The target is an archaeal nitroreductase domain-containing protein.

Target sequence: MILKVPSFLKKMCKQEIDTLLEIQNFTPFFKNKPISKEDVGYILNSVKFGIKRESQEPLSFVFIENQDIKELLKNKYQQNLFVTAPVVICVLGSFAPKTEKLTLEKKQQYLWFQVGSAITNMCLAAANINLGFWFEEYTSEFDNIKKLIGADVNNYYLVGFCFIGEPELKNLKPRTLKDPSIFFDRFNNKERKNKGTYFTT

Starting nanobody, numbered sequentially along its chain: QVQLVESGGGLVQSGDSLRLSCTASGRPVSILVMGWYRQAPGKRRELVADINIEGRIFYADSVKGRFTISRDNTKDTVYLQMNSLKPEDTAVYYCNAFDPKLFEDYWGKGTQVTVSS

In silico complex, binder last:
Amino acid sequence: MILKVPSFLKKMCKQEIDTLLEIQNFTPFFKNKPISKEDVGYILNSVKFGIKRESQEPLSFVFIENQDIKELLKNKYQQNLFVTAPVVICVLGSFAPKTEKLTLEKKQQYLWFQVGSAITNMCLAAANINLGFWFEEYTSEFDNIKKLIGADVNNYYLVGFCFIGEPELKNLKPRTLKDPSIFFDRFNNKERKNKGTYFTT
Amino acid sequence: QVQLVESGGGLVQSGDSLRLSCTASGRPVSILVMGWYRQAPGKRRELVADINIEGRIFYADSVKGRFTISRDNTKDTVYLQMNSLKPEDTAVYYCNAFDPKLFEDYWGKGTQVTVSS
Repeated sequence: MILKVPSFLKKMCKQEIDTLLEIQNFTPFFKNKPISKEDVGYILNSVKFGIKRESQEPLSFVFIENQDIKELLKNKYQQNLFVTAPVVICVLGSFAPKTEKLTLEKKQQYLWFQVGSAITNMCLAAANINLGFWFEEYTSEFDNIKKLIGADVNNYYLVGFCFIGEPELKNLKPRTLKDPSIFFDRFNNKERKNKGTYFTT
Repeated sequence: QVQLVESGGGLVQSGDSLRLSCTASGRPVSILVMGWYRQAPGKRRELVADINIEGRIFYADSVKGRFTISRDNTKDTVYLQMNSLKPEDTAVYYCNAFDPKLFEDYWGKGTQVTVSS
């Protein structure tokens, strides 16, 4: 009998994560094909494993399935994705209680860290099942969007919208990848002598 | 088109009560998200309370326990009962109706509420 390692103790192969990082699935171009509830659930479940700055989950996800609502959003934002994407999700955020006395700008900075973590995880989870992912934020009409979907205007910040579907690859252009800048001890110092091999210039 | 007419504003002393009314015409209030906003001089307009088409009510934290919103669908009227008024409640109070089907806002002209110390 072979003893299996519990899932929380498993190690991932380097090649598995490299593939997910390299997949170009962040795209607004989707095939006209529905996505299963199981696949959408898999992608959303990834949010809970994101890096957290607080113990509570600040994000809420509201599926937009009503065609009349989709047409309203398309016209309001001049964005065809609201009707062409198979899955449309409104993303709301709540501000962390520990930021209660901070300025709105600081509250938003805390929230957007959580948003970045969640969006990245969802995009990677979508890549892992060969789905595309797209995210857009909009800065206007927050009260009316929240009223439209029945959310408390005062307690939620409108983050933006997620879009999920099978990617339409014929429209995909190769992305340009740029290396991050790396310096040692001081900005613009690229020298490294006698310190081993893990950074070279 | 929806027209909104507010009434019930005025000058009162700290600790007093007022009741604002907003009567809608043109469309039933039962299909509208009805609410009250207020704007003090030099401040942004803020939501005080609203009641959505399912009857759920939301209040600003600053007014919870003191203000009560209610709706009478037979009279197409929304009320804001304001108890234990404070000088900080001094503002122009606006009735708002949002039609979620048409994605349209309608605003009243506002009614002044002034709370003296």

All structures and effects on binding described here were predicted by computer, and none was measured.

Round 1 made the change N52F in CDR2 of the binder, where Asn52 only grazed the target's Gly150. Introducing N52F greatly increased the predicted affinity, and the variant became the reference. Phe52 packed against the target's Lys147 and Gly150, and the binder's Arg56 gained a hydrogen bond to the Gly150 backbone. The ring probably helped by covering the lysine's aliphatic stem and the exposed backbone at the glycine, surfaces that a small amide could hardly cover.

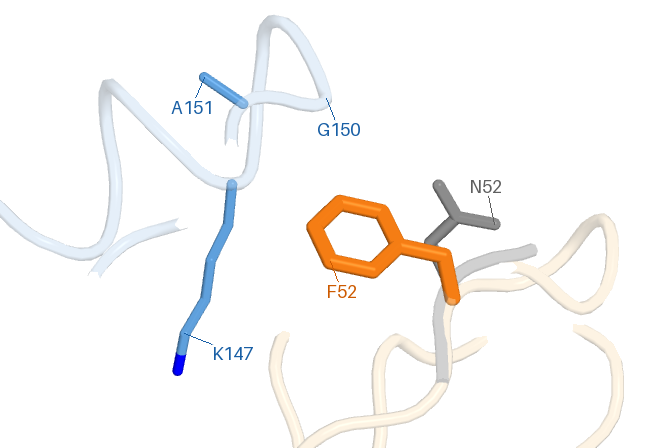
N52F beside target Lys147, Gly150 and Ala151, with the old side chain gray, the new one orange and target residues blue. Throughout, dashed lines are the polar contacts of just the one model drawn; a bond that most other predictions lack is treated as absent in the text.

Round 2 tested L102F in CDR3, where Leu102 brushed the target's Leu72. The change was predicted to leave the binder binding less tightly, so the reference stayed. Phe102 made the same marginal contact, and the interactions offered no clear reason for the decline.

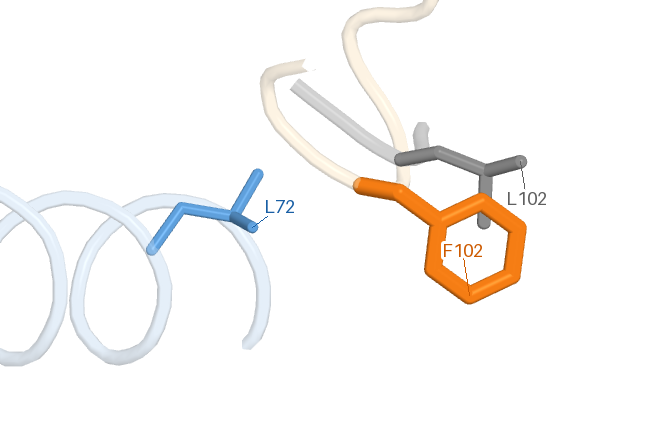
L102F and target Leu72.

Round 3 combined F52Y/F98L/D105N. Phe52 lay against the target's Lys147 and Gly150. In CDR3, Phe98 packed against target Asn144, Lys147 and Leu148, while Asp105 touched Asn144 and hydrogen-bonded to it. In this variant, predicted recognition of the target was far poorer, and the changes were dropped. The binder could not be placed reliably. An added hydroxyl, a lost ring or a lost charge might each have contributed, but their effects could not be separated.

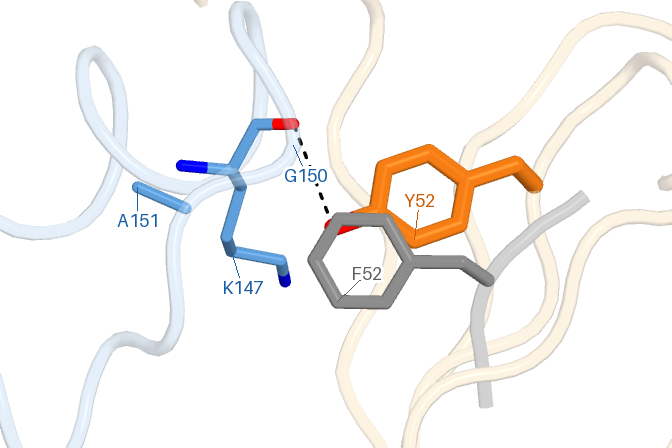
F52Y with target Lys147, Gly150 and Ala151.

Round 4 tried D50T/F58Y/F103D. In CDR2, Asp50 lightly touched the target's Lys147 and Val153, and Phe58 rested on target Asp152. Phe103 of CDR3 packed among target Leu72, Lys76, Asn144, Ile145 and Leu148. Introducing the three changes sharply decreased the computed affinity, and none was kept. No dependable complex emerged. Putting a carboxylate among leucine and isoleucine side chains was a plausible cost, although the other two changes could also have been responsible.

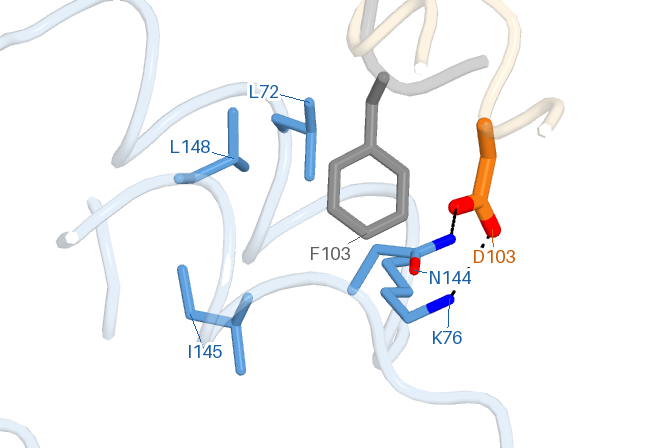
F103D with target Leu72, Lys76, Asn144, Ile145 and Leu148.

Round 5 made P100L in CDR3, where Pro100 skimmed the target's Leu72 and Leu148. The model indicated that P100L left the binder binding less tightly, and proline was retained. Leu100 packed against Leu148, but the binder's Phe98 lost its own contact with that residue. The new side chain may simply have displaced a useful one, while also removing proline's restraint on the loop.

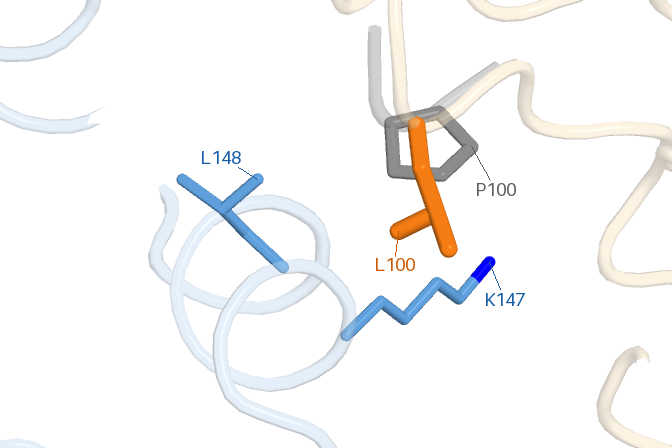
P100L near target Lys147 and Leu148.

Round 6 tested D50E, lengthening the aspartate that just reached the target's Lys147 and Val153. In the D50E variant, modelled recognition was much poorer, and the reference stood. No reliable binding position was found. Since glutamate preserved the charge, the result suggested that side-chain length mattered here.

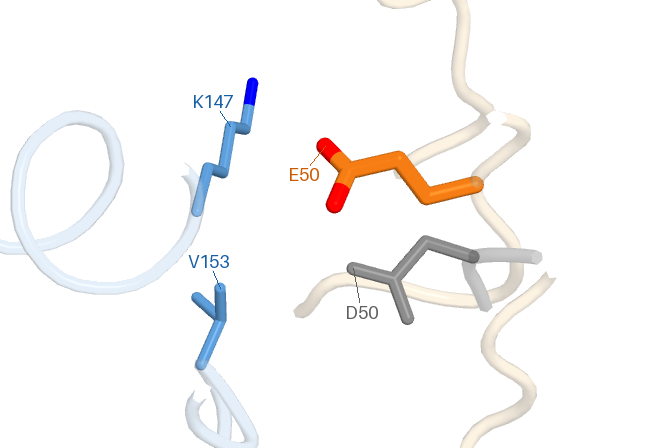
D50E with target Lys147 and Val153.

Round 7 placed a hydrophobic residue at the same lightly contacting position with D50I. Introducing it greatly decreased the predicted affinity, so Asp50 remained. Ile50 packed against the target's Lys147, but Tyr37 in the binder's framework lost its hydrogen bond to target Asp143. Together, rounds 6 and 7 suggested that this site near the lysine suited a side chain both short and acidic.

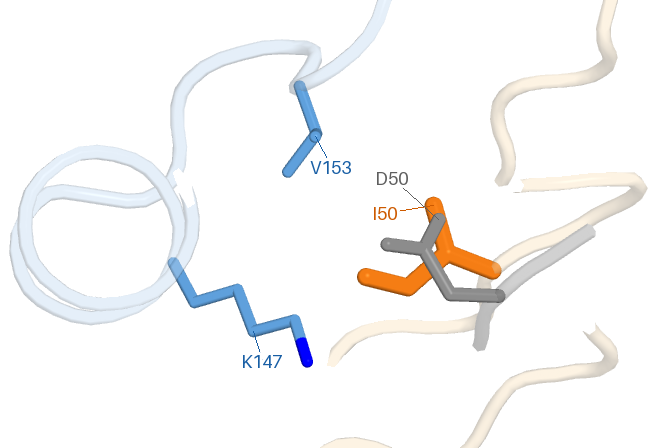
D50I with target Lys147 and Val153.

Round 8 made F98Y, adding a hydroxyl to the ring that lay against the target's Asn144, Lys147 and Leu148. The change was expected to leave the binder binding far less tightly and was set aside. The prediction gave no trustworthy arrangement of the two proteins. The hydroxyl may have lacked either room or a hydrogen-bonding partner.

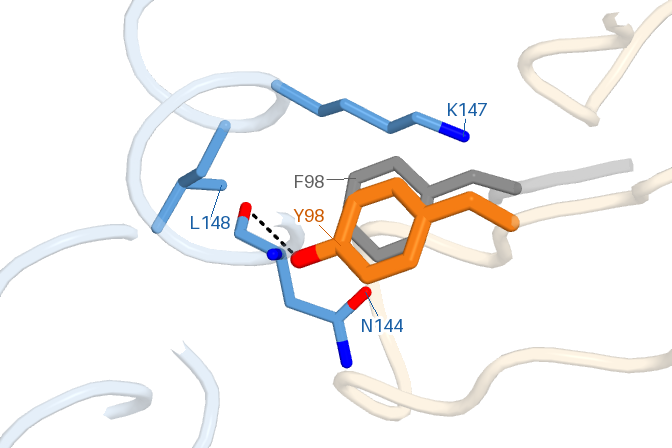
F98Y with target Asn144, Lys147 and Leu148.

Round 9 tried F58M at the ring resting on the target's Asp152. In the F58M variant, computed recognition was much poorer, and Phe58 was kept. The binder's placement became uncertain. Methionine is also hydrophobic, but its flexible chain perhaps could not replace a flat, rigid surface against this target loop.

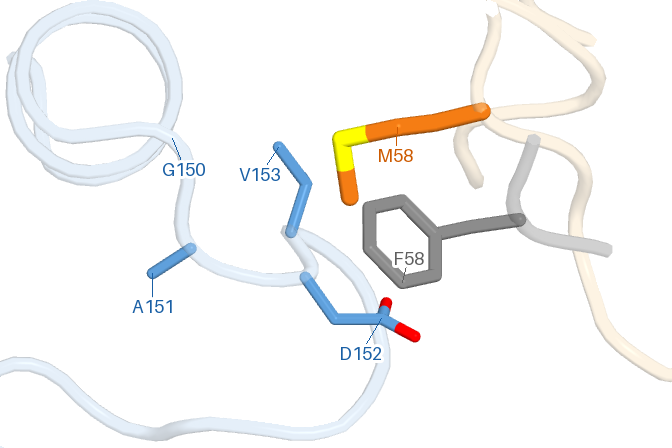
F58M beside the target loop from Gly150 to Val153.

Round 10 tested F58W, a larger aromatic group at the same contact with target Asp152. Introducing F58W strongly decreased the predicted affinity, leaving the reference unchanged. Again no credible complex was obtained. Aromatic character alone was apparently insufficient, and the indole may have been too bulky.

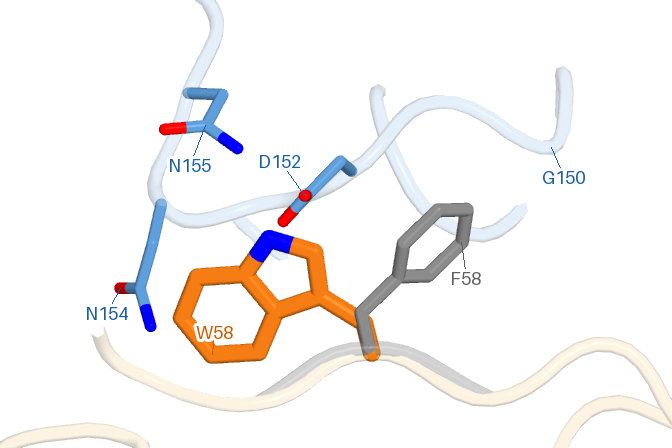
F58W, laid onto the reference's pose, with target Gly150, Asp152, Asn154 and Asn155.

Round 11 made I53P in CDR2, where Ile53 had no persistent contact with the target. According to the prediction, I53P left the binder binding more tightly, and the variant became the reference. Pro53 made no steady contact either, although the binder's Tyr37 now packed against target Asp143. Any benefit was presumably indirect, perhaps from proline stiffening the loop next to Phe52.

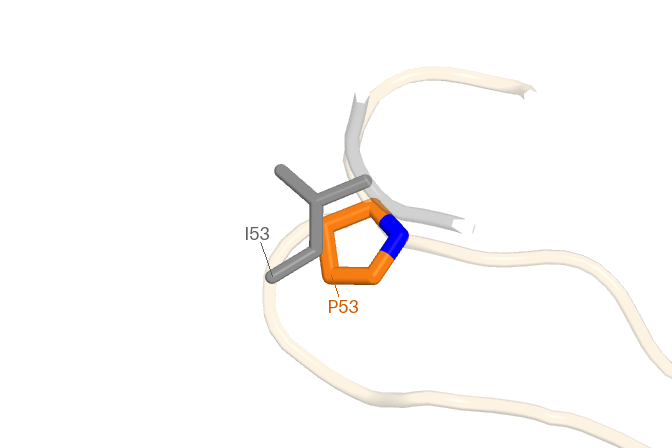
I53P, with no target residue close enough to be drawn.

Round 12 combined P28A/L102F/D105E. Pro28 in CDR1 had no lasting target contact, Leu102 grazed the target's Leu72, and Asp105 hydrogen-bonded to target Asn144. In this variant, predicted recognition was better, and all three changes entered the reference. Ala28 remained out of contact, and Phe102 still only brushed Leu72. Glu105 kept the hydrogen bond but came near the like charge of target Glu141. These contacts did not explain the gain, and no single change could be credited. L102F had been unfavorable alone in round 2, so it was either outweighed here or behaved differently in the new background.

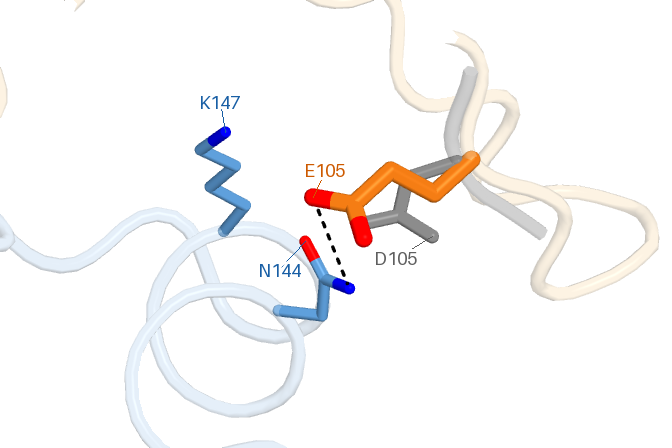
D105E with target Asn144 and Lys147.

Round 13 tested F103H. Phe103 now touched the target's Glu141 as well as Leu72, Lys76, Asn144, Ile145 and Leu148. Introducing F103H greatly decreased the computed affinity, and it was not adopted. No convincing bound position remained. Histidine's smaller, more polar ring was probably a poor match for this largely hydrophobic patch.

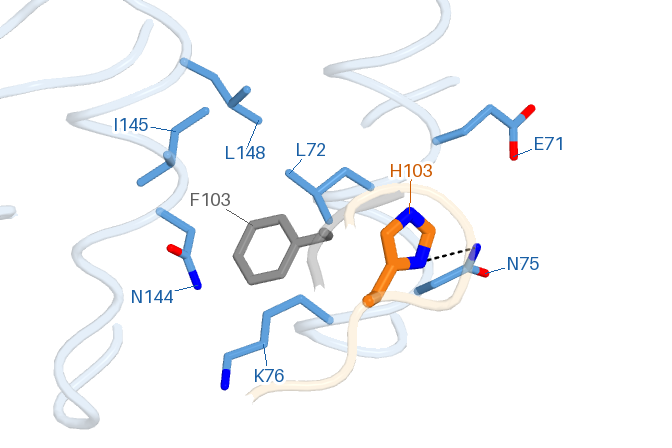
F103H among target Glu71, Leu72, Asn75, Lys76, Asn144, Ile145 and Leu148.

Round 14 made F58N, replacing the ring on the target's Asp152 with a small amide. The change was predicted to leave the binder binding much less tightly, so the reference was kept. Asn58 still packed against Asp152, but the binder's Tyr37 no longer packed against target Asp143. Taken with the methionine and tryptophan variants, this suggested that phenylalanine's particular size and shape helped to seat the binder.

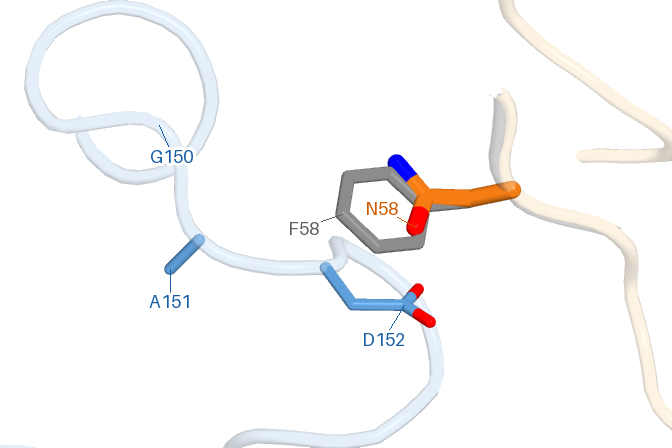
F58N with target Gly150, Ala151 and Asp152.

Round 15 tried F58L/F98L/F103I, making three aromatic residues aliphatic. Phe58 lay on the target's Asp152, Phe98 on Asn144, Lys147 and Leu148, and Phe103 on the patch around Leu72 and Ile145. In this variant, modelled recognition was far poorer, and the changes were discarded. The complex could not be modelled with confidence. Hydrophobicity alone seemed unable to replace the three rings, though the share of each was unknown.

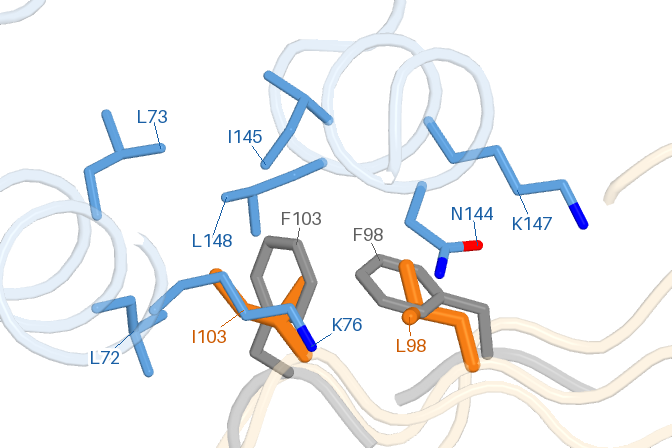
F103I and F98L with target Leu72, Leu73, Lys76, Asn144, Ile145, Lys147 and Leu148.

Round 16 combined F52S/F98R/F103L. Phe52 covered the target's Lys147 and Gly150, while Phe98 and Phe103 shared target Asn144 and Leu148 among their contacts. Introducing these changes sharply decreased the predicted affinity, and the reference stayed. No reliable docking arrangement was found. Lost packing surface and a positive charge placed near Lys147 were both possible causes, but neither was tested alone.

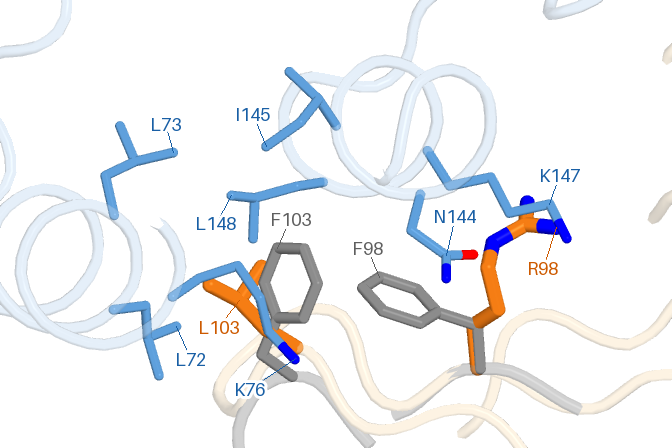
F103L and F98R, laid onto the reference's pose, with target Leu72, Leu73, Lys76, Asn144, Ile145, Lys147 and Leu148.

The best design overall was the reference from round 12, carrying P28A/N52F/I53P/L102F/D105E. It was predicted to bind far better than the starting nanobody, with moderate confidence in the modelled interface.

Final sequence: QVQLVESGGGLVQSGDSLRLSCTASGRAVSILVMGWYRQAPGKRRELVADIFPEGRIFYADSVKGRFTISRDNTKDTVYLQMNSLKPEDTAVYYCNAFDPKFFEEYWGKGTQVTVSS

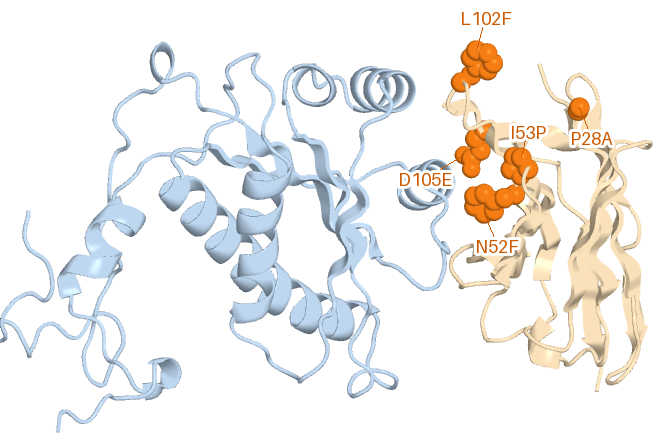
The final complex, with the target pale blue, the binder pale orange and the side chains that differ from the start as orange spheres.

For this target, the predictions favored four phenylalanines on the binder: Phe52 against target Lys147 and Gly150, Phe58 against Asp152, Phe98 against Asn144, Lys147 and Leu148, and Phe103 in the patch around Leu72, Ile145 and Leu148. Polar contacts accompanied the rings. The binder's Tyr37 hydrogen-bonded to target Asp143 and Lys147, Asn96 to Lys147, Glu105 to Asn144, and Arg56 to the Gly150 backbone. The binder's Val33 added packing on Lys147, and its Leu47 packed against target Val153 and made a backbone hydrogen bond with Asn154. Of these supporting positions, only 105 was varied.

The predictions also favored a short acidic side chain at binder position 50 and prolines at 53 and 100. They argued against lengthening Asp50 or making it hydrophobic, adding a hydroxyl to Phe98, making position 103 more polar, or replacing Phe58 with a larger, smaller or more flexible side chain. A new contact was not enough for a predicted gain: Ile50 and Leu100 each made one while an established contact elsewhere was lost.